# Substitutions in a helical minibinder against bacterial RadA

The starting design is a 63-residue minibinder with two helices and no well-defined position on its target, the bacterial DNA repair protein RadA. All structures and binding outcomes here come from computation, not measurement.

Target sequence: MEESGLKEVANPSGLFLEKRASAVPGSVVCACLEGNRPLLVEMQALVARTPYGMPRRTAVGFDYNRVNMLLAILEKRLGMDFGTQDVYVNVVGGARVTEPAADLAVIAAIVSSYRNKPIMPGILAVGEVGLTGEVRRVGFVERRIKEAQNLGFQKFVIPSGNLSAKDASAGVIQVNTVEEALAVFFEK

Starting sequence: QEDEYEEALAALREAAREAEEAKGHGDEAFDEAISSLFRKAFRLLARLNARAARDRARRRRHQ

Each variant is built on the incumbent, the best design so far. Residues belong to the binder unless assigned to the target.

1. L12H and I34Y replace aliphatic residues on helices 1 and 2, neither with an assignable target contact. Predicted affinity stands below that of the starting design, which is retained. The variant also lacks a clear position, so contacts cannot explain the decline.

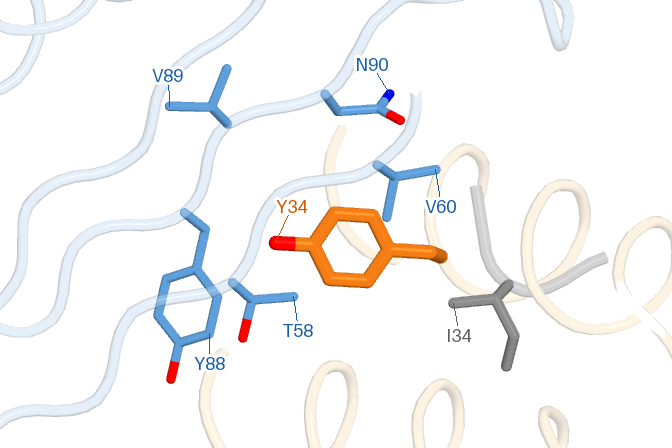
I34Y is shown near target V60, Y88 and N90, with the old side chain gray, the new one orange and target residues blue. These views use one predicted model apiece and draw its polar contacts as dashes; the text follows the consensus of the predictions, so the two can differ.

2. R13L and E32P replace charged residues with no established partners. If they were made, binding would probably be compromised, and both are dropped. Placement remains uncertain, though proline may disturb helix 2.

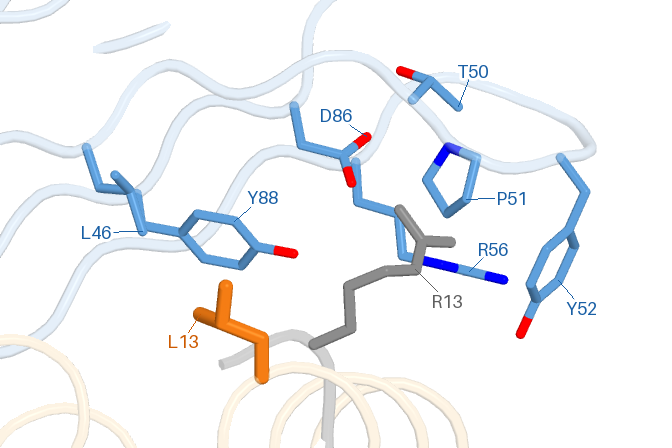
R13L is shown near target P51, R56 and D86.

3. A46M and A53Y enlarge two helix 2 alanines that have no defined contacts. Relative to the incumbent, the pair is predicted to favor complex formation, and both are carried forward. The binder now adopts a definite position, with M46 against target V24, G26 and Q44, and Y53 against target P25 and P118. The added nonpolar surface plausibly anchors the helix, although neither substitution is tested alone.

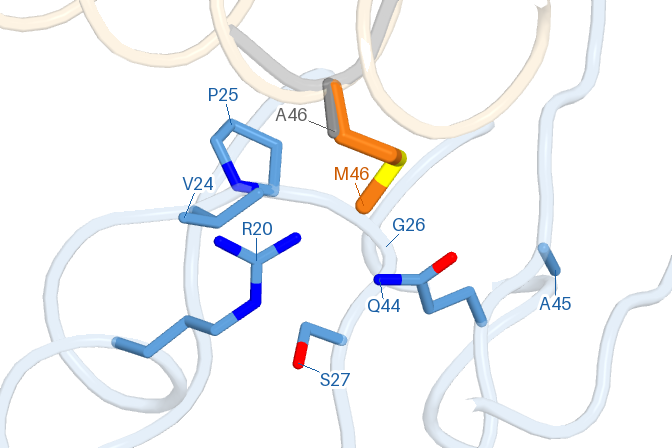
A46M is shown near target V24, G26 and Q44.

4. A16S and F38R alter residues that both touch target T58 and Y88, with F38 also reaching target V60 and N90. Computed affinity stands far below that of the incumbent, which is retained. The variant has no reliable placement, perhaps because burying a hydroxyl and a charge against these strands is costly.

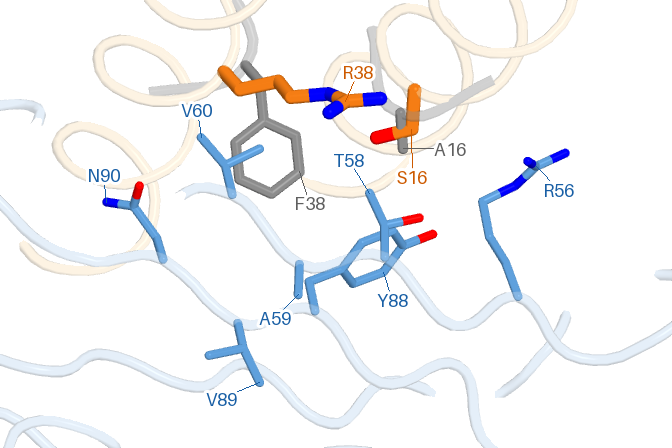
F38R and A16S are shown near target T58, V60, Y88 and N90.

5. R13M and F38L are combined. R13 rests on target P51 and forms a salt bridge with target D86, close to the like charge of target R56, while F38 covers the strands. If these substitutions were made, binding would probably be severely compromised, and neither is kept. No dependable pose remains, which could reflect loss of the salt bridge, the aromatic ring or both.

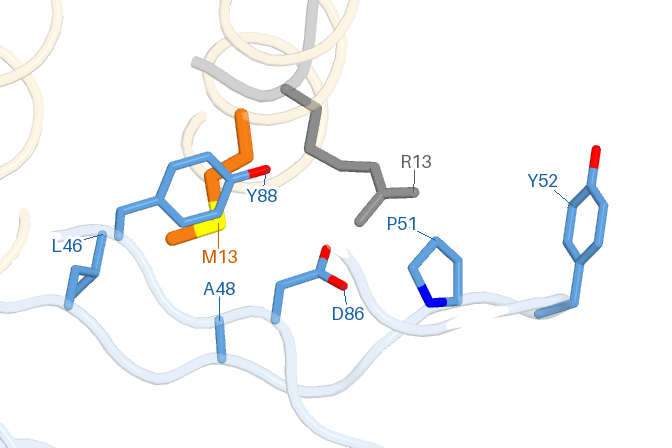
R13M is shown near target P51, D86 and Y88.

6. E20F, R39M and M46Y span both helices. E20 pairs with target R56 and hydrogen-bonds to target T58, R39 meets target N90 and G94, and M46 meets target V24, G26 and Q44. In the model, the set seems to strongly disfavor complex formation, leaving the incumbent in place. The binding position becomes unclear, possibly through lost charge pairing or crowding by the rigid tyrosine.

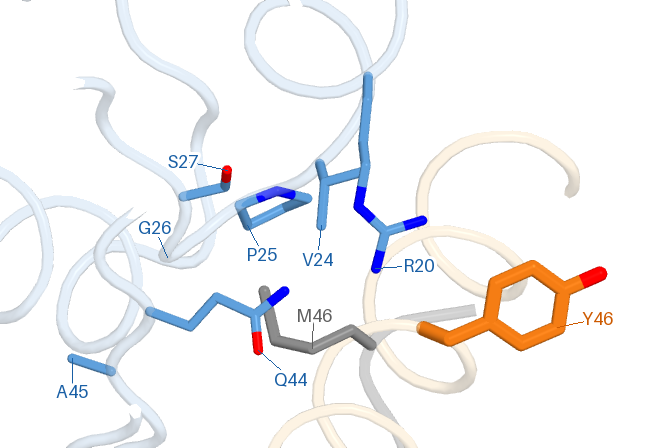
M46Y is shown near target V24, G26 and Q44.

7. F42M replaces a ring lying across target Q44, A45, L46, Y88, V89 and N90. Predicted affinity after F42M stands above that of the incumbent, and the substitution is adopted. M42 keeps target Q44, L46 and N90, while F38 gains target V89 and L45 gains target L46. The slimmer, flexible methionine may let neighboring residues settle closer.

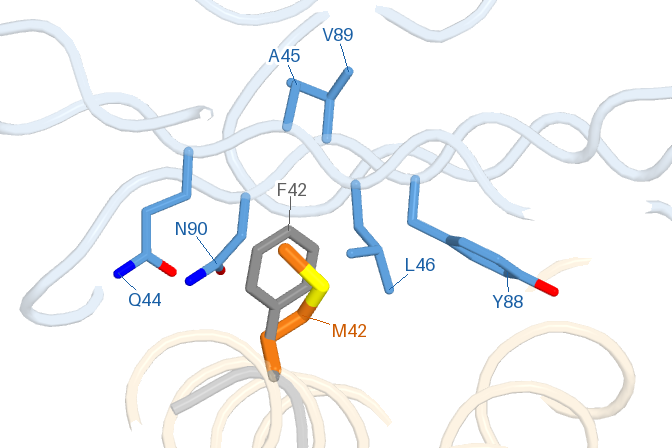
F42M is shown near target Q44, L46 and N90.

8. R43Q and N49V replace an arginine with no persistent target contact and an asparagine that grazes target L46. With both, binding would probably be greatly weakened, so the incumbent stays. The variant cannot be placed with confidence, a result that the sparse original contacts do not explain.

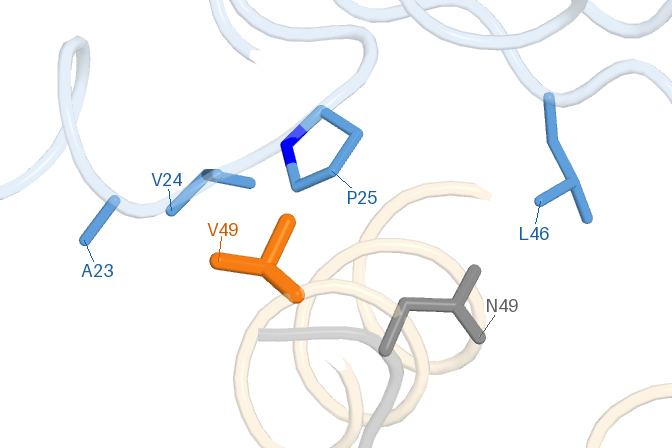
N49V is shown near target V24, P25 and L46.

9. E18L and R56E affect a glutamate without a steady partner and an arginine hydrogen-bonded to target N116. Relative to the incumbent, they are predicted to strongly disfavor complex formation and are discarded. No clear pose emerges. A shorter, oppositely charged residue at binder position 56 may forfeit the hydrogen bond, but E18L could also contribute.

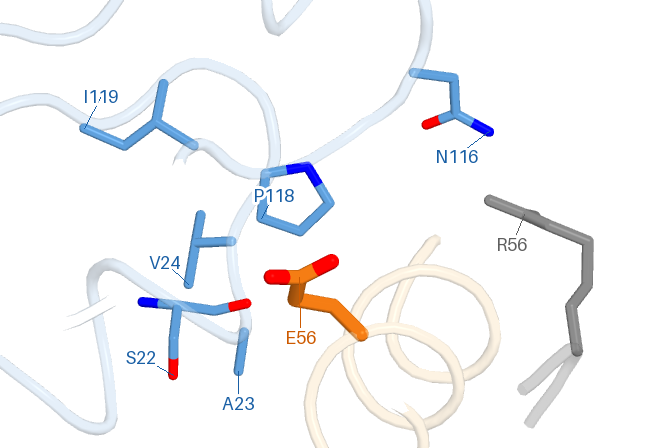
Binder R56E is shown near target N116 and P118.

10. R39Q and N49V alter an arginine now touching target V60 and G94 and the asparagine beside target L46. Modelled affinity stands roughly level with that of the incumbent, which is retained. Q39 contacts target V60 and hydrogen-bonds to target N90 and the target V91 backbone. V49 meets target P25, while F38 loses target V89. These changes may cancel. Tolerance of N49V here suggests that R43Q harms variant 8, unless Q39 is offsetting a cost of valine.

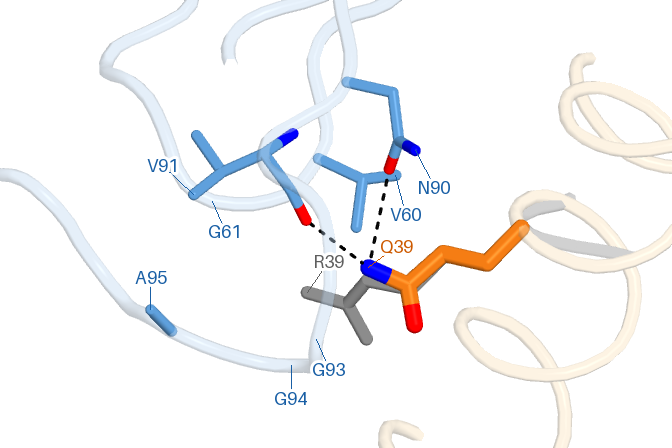
R39Q is shown near target V60, N90 and V91.

11. L9Y replaces a helix 1 leucine that lies against target A48. If it were made, binding would probably be severely compromised, and L9 is kept. The binder loses its defined position, suggesting that this site has little room for a large ring.

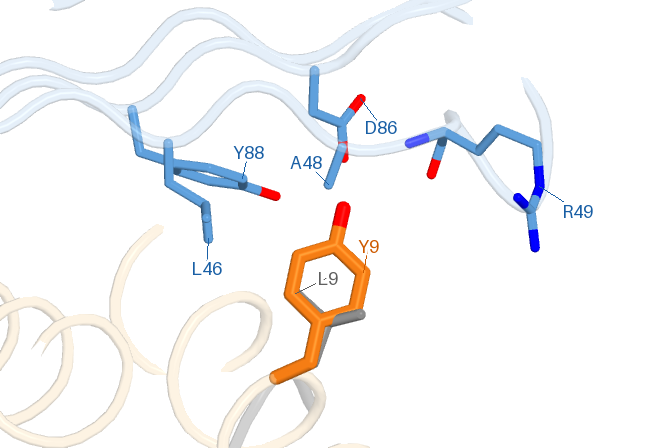
L9Y is shown near target L46, A48 and Y88.

12. F38H and A50N change the ring covering target T58, V60, Y88, V89 and N90, and an alanine brushing target A23 and V24. The pair is predicted to strongly disfavor complex formation and is not adopted. Placement is again unreliable. Every replacement of F38 accompanies a large decline, consistent with a need for a broad nonpolar ring, although each comes with another substitution.

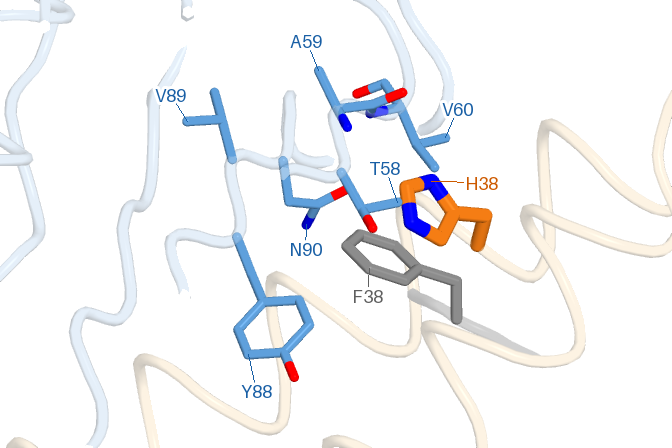
F38H is shown near target T58, V60, Y88 and N90.

13. L9A and R56K shorten the residues contacting target A48 and N116, respectively. Expected affinity stands far below that of the incumbent, which remains. No settled pose is found. Alanine may underfill the space that tyrosine seems to overfill, or lysine may not reproduce arginine's hydrogen bond.

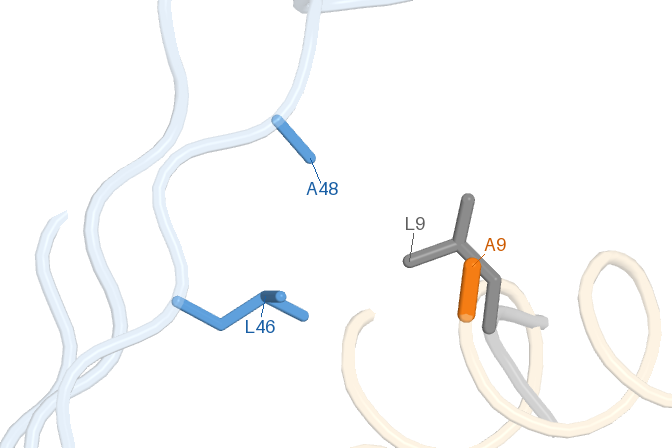
L9A is shown near target L46 and A48.

14. A19M, E20D and R39Q are combined. A19 has no lasting contact, E20 engages target R56 and T58, and R39 touches target V60 and G94. With these substitutions, binding would probably be improved, and the variant becomes the incumbent. M19 reaches target T58 and V60, D20 keeps the salt bridge to target R56 but not the hydrogen bond to target T58, and Q39 hydrogen-bonds to target N90. M42 gains target Y88 and M46 trades target G26 for target L46, while the contacts gained in variant 7 are lost. Because R39Q brings no net gain in variant 10, the new M19 packing is a plausible contributor, but it is not isolated.

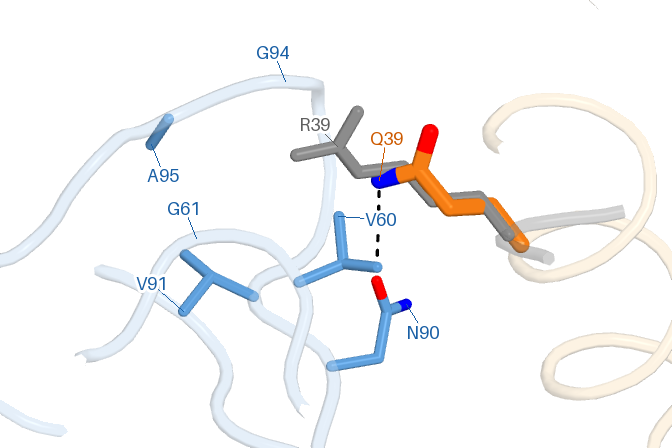
R39Q is shown near target V60, N90 and G94.

15. A16Y enlarges the alanine facing target T58 and Y88. Relative to the incumbent, it seems in the model to strongly disfavor complex formation, and A16 is retained. The variant lacks a credible pose, probably because helix 1 runs too close to the strands to admit a ring.

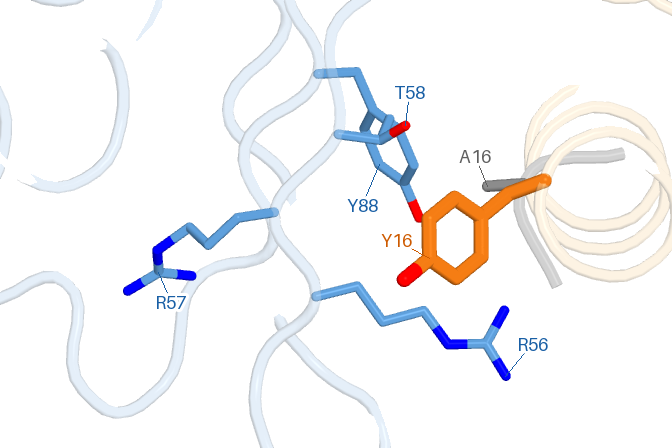
A16Y is shown near target R56, T58 and Y88.

16. E2D and A50G shorten a glutamate with no regular contact and an alanine now resting on target V24. Predicted affinity stands above that of the incumbent, and both are adopted. D2 remains unengaged, G50 lightly brushes target A23, V24 and P25, and F38 regains target V89. Removing a methyl group may ease the fit against this loop, though the two effects are not separated.

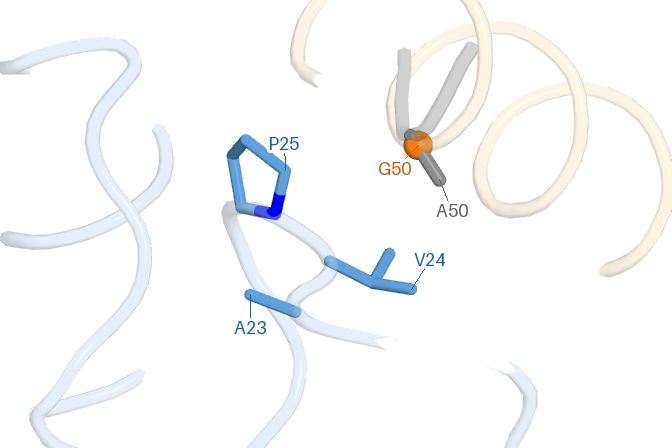
A50G is shown near target A23, V24 and P25.

Variant 16 is the best design overall, carrying E2D, A19M, E20D, R39Q, F42M, A46M, A50G and A53Y. Its interface is confidently modelled, and its predicted binding is far better than that of the start.

Final sequence: QDDEYEEALAALREAAREMDEAKGHGDEAFDEAISSLFQKAMRLLMRLNGRAYRDRARRRRHQ

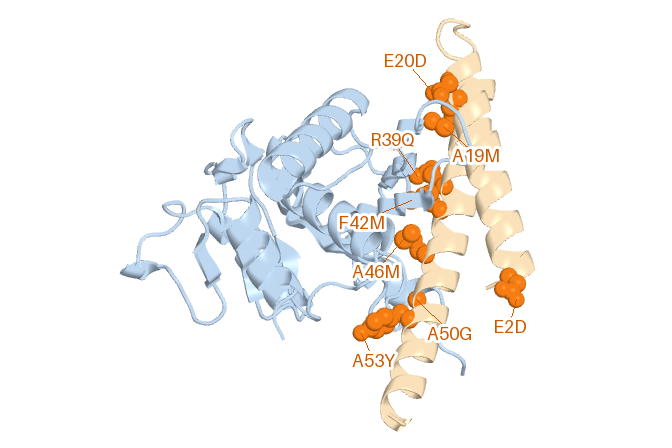
The whole final complex is shown with the target pale blue, the binder pale orange and side chains that differ from the start as orange spheres.

The predictions favor a mostly nonpolar face over the target strands bearing L46, T58, V60 and Y88. L12, a small A16, M19, an aromatic F38 and a flexible M42 supply it, while M46 and Y53 extend it to the loops at target V24, P25 and P118. Polar partners border this face: R13 and D20 form salt bridges with target D86 and R56, Q39 hydrogen-bonds to target N90 and the target V91 backbone, and binder R56 reaches the target N116 backbone. Leucine at position 9 and a very small residue at 50 also appear suitable.

The predictions most directly disfavor tyrosine at binder positions 9 and 16. Combined substitutions also argue, less conclusively, against replacing F38, placing a ring at 46, or giving up the binder's arginines at 13, 43 and 56.